The target was the catalytic subunit of molybdopterin synthase from Alphaproteobacteria, with the sequence: METRLTTETIDAAAELDRFTKAVPGAGAVVSFTGIVRGGNGVTALELDHYPGMTEASIESLARETGSRFGISSLLAVHRAGHIPAGETVVFVAAAAEHRRAAFQAADCLMDRLKTDAVFWKREITAGGGARRIEPHDKDHEDQRRWMEDDGGHR

The starting design was an 87-residue minibinder: QKKREYRYDFTAKNGTKYSIRVDIETGEFYLSPDFKELLTEEDREFLKRFLKIIIRDGLIEKGVSESELRKSERKFLGRFLDQIEKR

A model of the two together, with the target as the first chain:
Amino acid sequence: METRLTTETIDAAAELDRFTKAVPGAGAVVSFTGIVRGGNGVTALELDHYPGMTEASIESLARETGSRFGISSLLAVHRAGHIPAGETVVFVAAAAEHRRAAFQAADCLMDRLKTDAVFWKREITAGGGARRIEPHDKDHEDQRRWMEDDGGHR
Amino acid sequence: QKKREYRYDFTAKNGTKYSIRVDIETGEFYLSPDFKELLTEEDREFLKRFLKIIIRDGLIEKGVSESELRKSERKFLGRFLDQIEKR
């Protein structure tokens, strides 16, 4: 399991290649690349964080996800700072024996990072203004799905 | 043996540096220096989110049952709020 927080550009293709080579016995690898969307005047995303502590939170979210789905091969690379539209903000990968666990782990980790990873998010517009982003209701619903799937499995 | 206490350095938005300790056995939260009134609402919201994650991770590592996990999280978060509440 590996997690990183960086202020530099994420090379998602290189990250996927390195991750896949580190799990040669895996039956499935699933990855997700999160990209800053432009539109409605948005030119960048700014992510402030609490040094050391934001990194620890990301690591803990990855560890919890791995424990839930019974996998130890997870990667999360998250960017902080000023991120222009079109650039990668996050890369996640999961490896498992079978595809369902890999898909579930990658999906769950992304939901947790989007809502629980401790960043202060602002959208930057062409006029130079900033707009704080609050967690979306859908993001909380997706996270709640993973938090509530606890006692009914067979 | 499993960790009992987590320690972190926290820099509040006004630049004040705190040392944070979390005792996973008791759920107690310690913040030094004891100038809680200097914490902004953003700082408090960050600490709440951070503590929820760290406490859950520690309880899972200790093997706390799924049925008790949510109860323990609520108890520990409540202790955090009691300790940082404004005058």
């Amino acid at each position: 399991m590996e997690t990183r927080l960086t202020t530099e550009t994420i090379d998602a293709a290189a990250e996927l290649d390195r991750f896949t080579k580190a799990v040669p016995g895996a039956g499935a690898v699933v990855s997700f690349t999160g990209i800053v969307r432009g539109g409605n005047g948005v030119t960048a995303l700014e992510l402030d964080h609490y040094p050391g502590m934001t990194e620890a939170s990301i690591e803990s979210l990855a560890r919890e996800t791995g424990s839930r789905f019974g996998i130890s091969s997870l990667l999360a690379v998250h960017r902080a700072g000023h991120i222009p539209a079109g650039e990668t903000v996050v890369f996640v990968a999961a490896a498992a024996e079978h595809r369902r666990a890999a898909f579930q782990a990658a999906d769950c980790l992304m939901d947790r990072l989007k809502t629980d990873a401790v960043f202060w998010k602002r959208e930057i517009t062409a006029g130079g203004g900033a707009r704080r982003i609050e967690p979306h209701d859908k993001d909380h619903e997706d996270q709640r799905r993973w938090m509530e799937d606890d006692g009914g499995h067979r | 043996q499993k960790k009992r206490e987590y320690r972190y350095d926290f820099t509040a938005k006004n630049g004040t540096k705190y040392s944070i300790r979390v005792d996973i056995e008791t759920g107690e939260f310690y913040l030094s220096p004891d100038f809680k009134e200097l914490l902004t609402e953003e700082d408090r919201e960050f600490l709440k989110r951070f503590l929820k994650i760290i406490i859950r991770d520690g309880l899972i590592e200790k093997g706390v049952s799924e049925s008790e996990l949510r109860k323990s999280e609520r108890k520990f978060l409540g202790r955090f709020l009691d300790q940082i509440e404004k005058r």

The site combined a helical face of the target, running from M53 to R68, with neighbouring loops bearing Y50 and V118 and a strand bearing W120. The binder met it mainly through its first helix and first strand. All structures and binding outcomes described here were computational estimates, and none was measured. Substitutions always refer to the binder.

## Round 1

F50M replaced a helix phenylalanine that rested on target M53 and S57. It was predicted to be strongly deleterious and was discarded. No reliable complex emerged, suggesting that a flexible hydrophobic chain could not stand in for the flat ring.

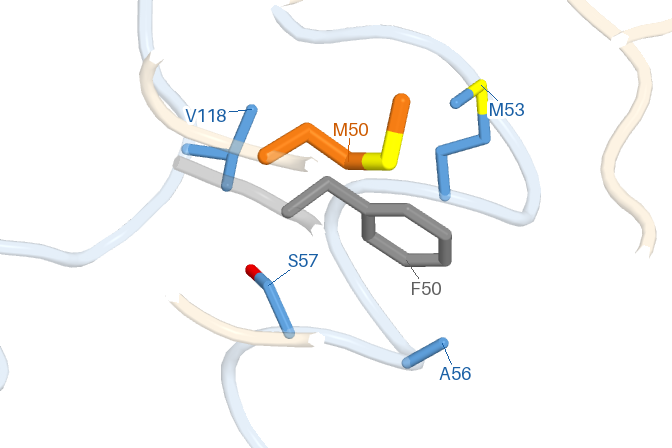
F50M beside target M53, A56, S57 and V118, with the old side chain gray, the new one orange and target residues blue. Dashes in these pictures mark polar contacts in a single prediction; some don't hold up in repeat predictions, and the text doesn't count them.

## Round 2

F10Y+F46W enlarged two aromatics that both touched target Y50 and M53, with F46 also reaching target V118 and W120. The variant was predicted to bind worse and was dropped. Its placement was uncertain; either larger ring may have crowded the shared surface.

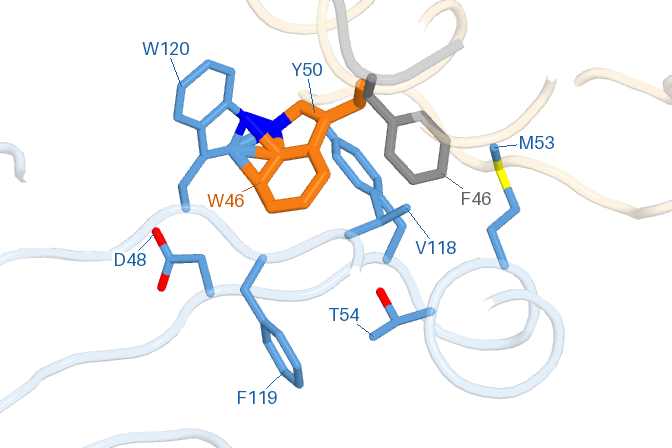
F46W among target Y50, M53, V118 and W120.

## Round 3

T11E+K13P altered a strand threonine that grazed target Y50 and a loop lysine that lay against it. Predicted to be damaging, the pair was rejected. Docking was unresolved, though proline may have distorted the loop while removing the lysine's contact.

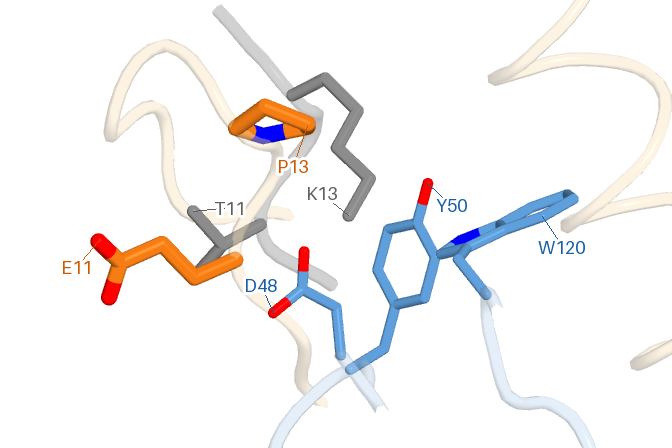
T11E+K13P overlaid on the earlier pose, near target D48, Y50 and W120.

## Round 4

I53D put a carboxylate in place of a helix isoleucine packed against target S57, L61 and D116. Predicted binding was far worse, and isoleucine stayed. The model offered no dependable arrangement, but aspartate would plausibly lose hydrophobic packing and be repelled by target D116.

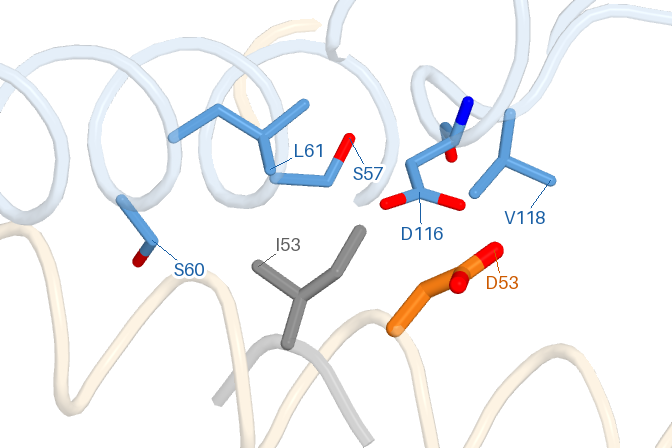
I53D near target S57, L61 and D116.

## Round 5

F50V exchanged the ring on target M53 and S57 for a small branched side chain. This was predicted to be highly damaging and was set aside. The binder could not be placed reliably, perhaps because valine left the ring's space unfilled.

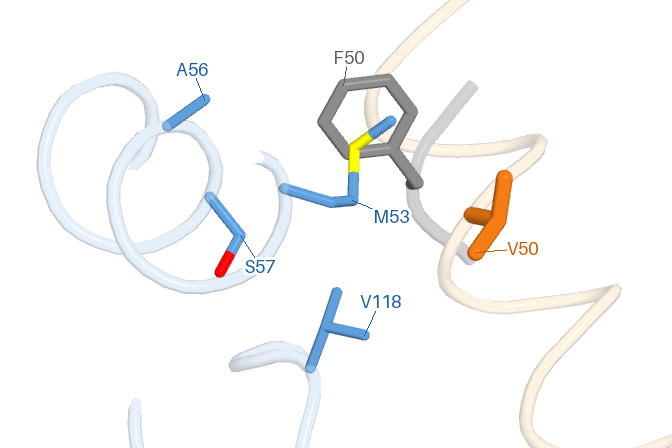
F50V facing target M53, A56 and S57.

## Round 6

D9W+F50Y enlarged a strand aspartate that only brushed target M53 and added a hydroxyl to the ring on target M53 and S57. The combination was predicted to be severely deleterious and was not kept. No clear binding mode remained. Position 50 may need phenylalanine's exact fit, although the tryptophan could also have been responsible.

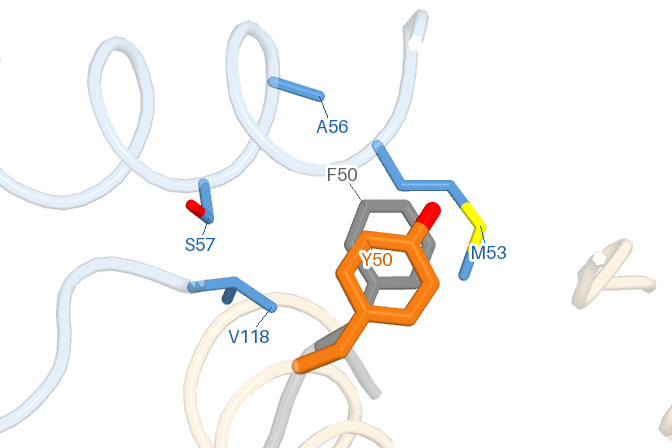
F50Y alongside target M53, A56 and S57.

## Round 7

E42M removed the charge from a helix glutamate lying against target W120. The variant was predicted to bind worse, so glutamate remained. Its geometry was undetermined, but methionine can still pack, which suggested that the carboxylate itself mattered.

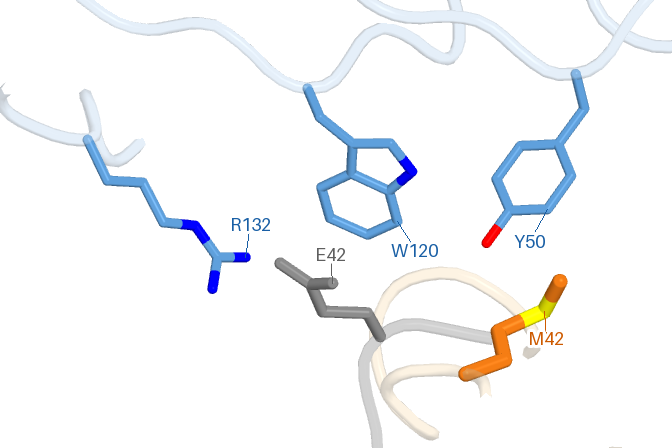
E42M overlaid on the earlier pose, with target Y50, W120 and R132.

## Round 8

I53K+I60Q replaced two helix isoleucines, the first on target S57, L61 and D116 and the second on target E64. The pair was predicted to be strongly deleterious and was abandoned. No trustworthy complex formed. Lysine might have complemented target D116, but the loss of nonpolar packing at either position probably counted for more.

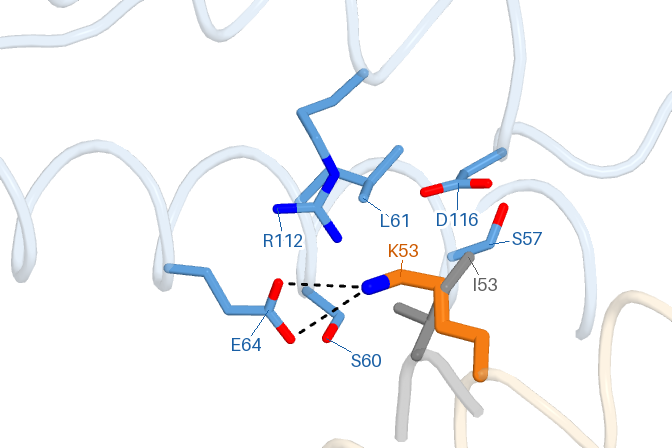
I53K near target S57, L61, E64 and D116.

## Round 9

D43Y replaced a helix aspartate hydrogen-bonded to target Y50. It was predicted to be damaging, leaving the working design unchanged. With the pose uncertain, a likely explanation was that a bulky ring could not reproduce the short carboxylate's bond.

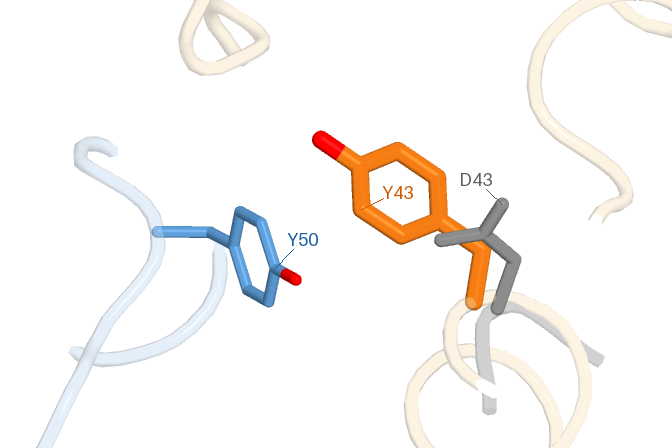
D43Y beside target Y50.

## Round 10

F46L+R49T shortened the phenylalanine amid target Y50, M53, V118 and W120, and an arginine that touched target V118 and hydrogen-bonded to the backbone of target A117. This variant was predicted to bind worse and went no further. It lacked a settled orientation, and either smaller residue may have loosened the hold on the target loop.

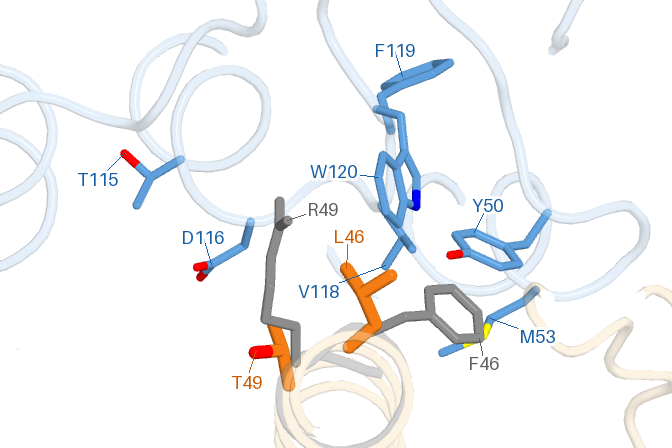
F46L+R49T near target Y50, M53, V118 and W120.

## Round 11

K13R+D57A changed the lysine on target Y50 and a helix aspartate that contacted target S60 and R63, through a hydrogen bond and a salt bridge respectively. The pair was predicted to be beneficial and became the working design. R13 formed a salt bridge with target D48, while A57 packed on target S60 without the former polar bonds. Arginine's reach, alanine's compact fit or both may have helped.

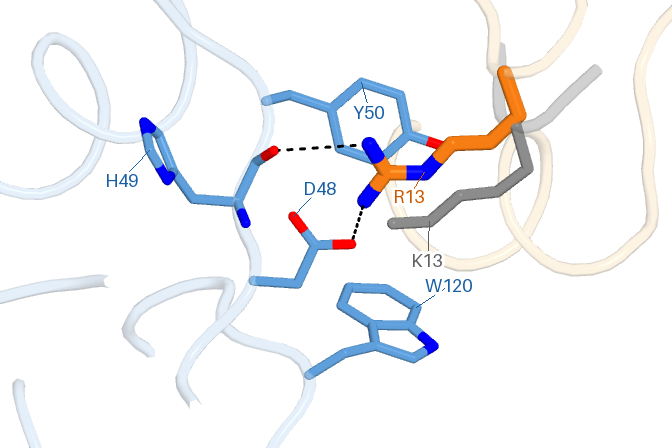
K13R with target D48, Y50 and W120.

## Round 12

D43N+A57L neutralised the aspartate bonded to target Y50 and enlarged the alanine on target S60. Predicted to bind far worse, the variant was discarded. No credible docking was found; asparagine may have weakened the hydrogen bond, or leucine may have pushed the helices apart.

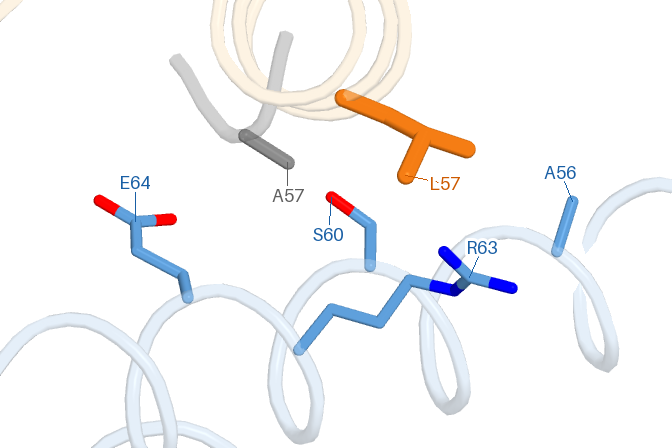
A57L facing target A56, S60, R63 and E64.

## Round 13

D9E+R56K conserved both charges. D9 skimmed target P51 and M53, while R56, on the helix, formed a salt bridge with target E64 close to the like-charged target R68 and R112. The pair was predicted to be deleterious and was not adopted. Both new residues kept those contacts, and binder Y8 lost its packing on target M53, but these small differences gave no clear explanation.

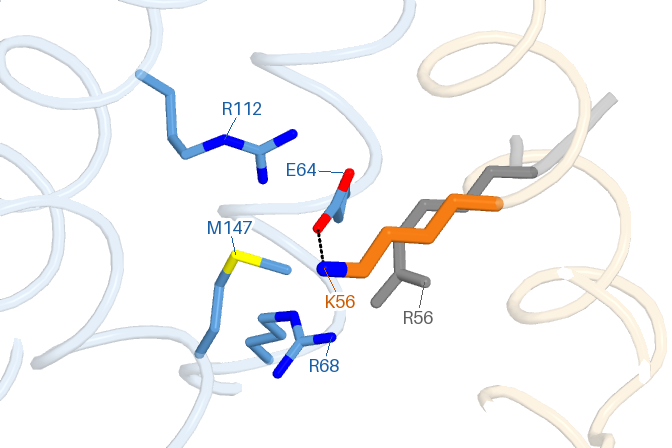
R56K among target E64, R68, R112 and M147.

## Round 14

F10W+I53Q enlarged the ring on target Y50 and M53 and made the isoleucine on target S57, L61 and D116 polar. The result was predicted to be highly damaging and was rejected. The complex was poorly defined. As with aspartate and lysine, position 53 seemed unsuited to a polar group, though tryptophan may have added crowding.

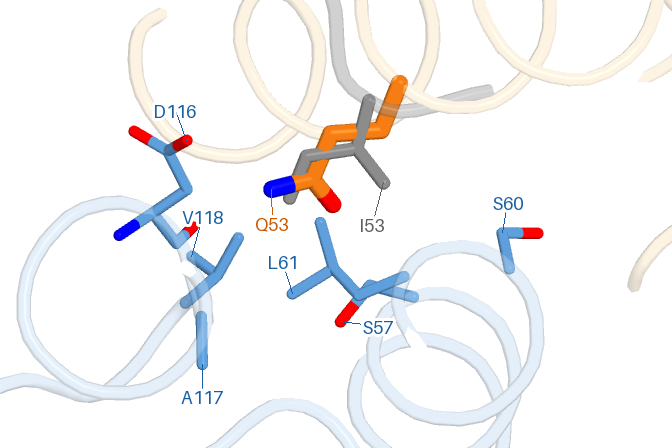
I53Q overlaid on the earlier pose, near target S57, L61 and D116.

## Round 15

R49Q+E61I removed two helix charges: an arginine then resting on target V118 and P135, and a glutamate salt-bridged to target R63. The variant was predicted to bind much worse and was dropped. No reliable structure was obtained, but losing arginine's long reach or the ion pair could account for the decline.

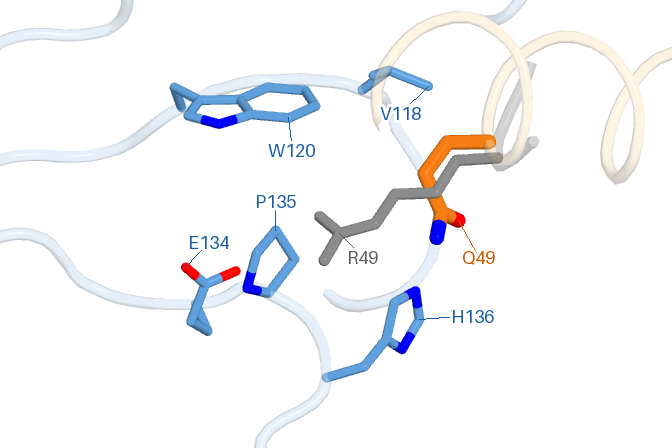
R49Q overlaid on the earlier pose, with target V118, W120 and P135.

## Round 16

L47Q introduced an amide at a helix position that only grazed target M53. It was predicted to be advantageous and entered the working design. Q47 itself lay only lightly against target Y50 and M53. Elsewhere, binder F10 gained packing on target G52, and binder T11 packed on target P51 and formed a backbone hydrogen bond with it, while binder Y8 left target M53. The benefit was therefore probably indirect, through a repositioned first strand.

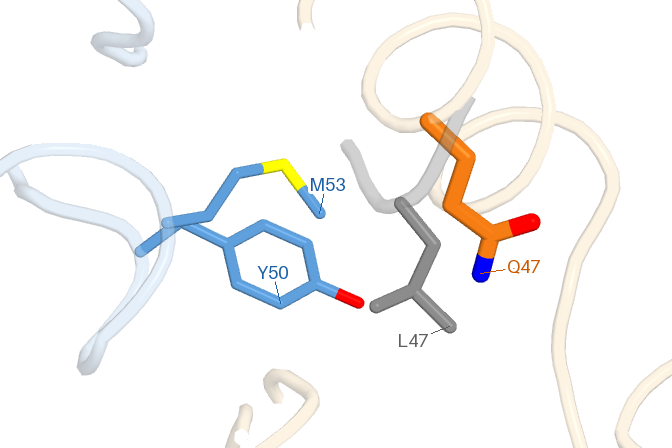
L47Q near target Y50 and M53.

## Round 17

T11E+I54V changed the threonine now bonded to target P51 and trimmed a helix isoleucine with only marginal contact with target S60. The variant was predicted to bind better and was carried forward. Both positions kept their contacts. Binder E42 moved away from the like-charged target E134, possibly easing repulsion, while binder I53 lost its packing on target S57. Neither substitution could be credited alone, but glutamate's acceptability here pointed toward proline as the difficulty in round 3.

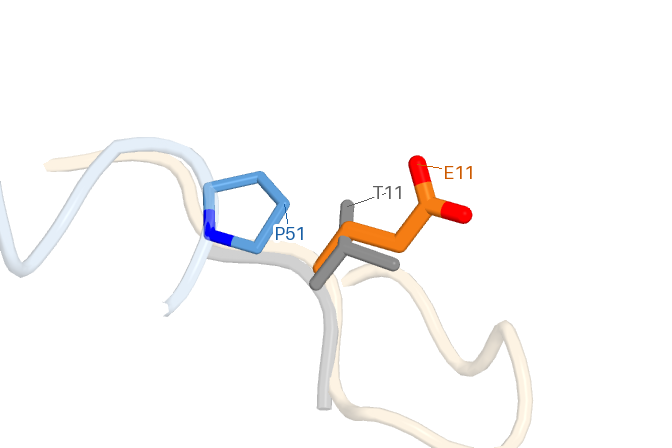
T11E beside target P51.

## The final design

The best design carried T11E+K13R+L47Q+I54V+D57A and was predicted to bind far better than the start, with a confidently modelled interface. Its sequence was: QKKREYRYDFEARNGTKYSIRVDIETGEFYLSPDFKELLTEEDREFQKRFLKIVIRAGLIEKGVSESELRKSERKFLGRFLDQIEKR

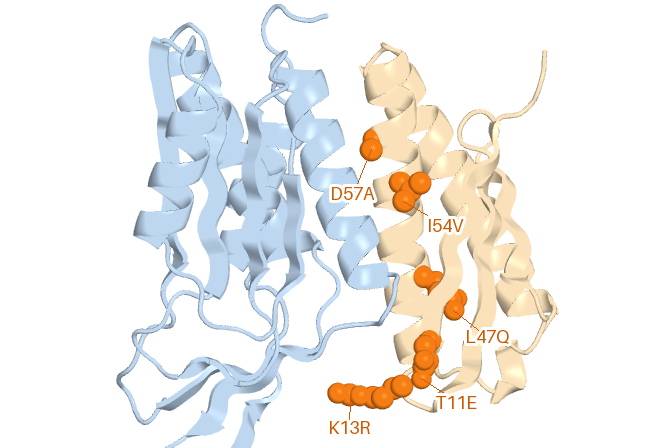
The final complex, with the target pale blue, the binder pale orange and side chains differing from the start as orange spheres.

## What the target favored

The predictions favored a nonpolar centre on the binder: F10 over target Y50, G52 and M53; F46 against target Y50 and V118 to W120; F50 on target M53, A56 and S57; and I53 on target S60, L61 and D116. Single substitutions supported F50 and I53 most directly.

Around this centre, the models favored acidic binder residues at 42, bonded to target W120 and R132, and at 43, bonded to target Y50. On evidence from paired substitutions, they also preferred arginine at 13 for target D48, at 49 for the target loop around D116 and at 56 for target E64, with I60 on target E64 and E61 opposite target R63. A small residue at 57, glutamine at 47 and a backbone bond from position 11 to target P51 accompanied the predicted gains.

The predictions argued against resizing the central phenylalanines, placing polar groups at 53 and removing the carboxylates at 42 or 43, and more tentatively against proline at 13 and bulk at 57.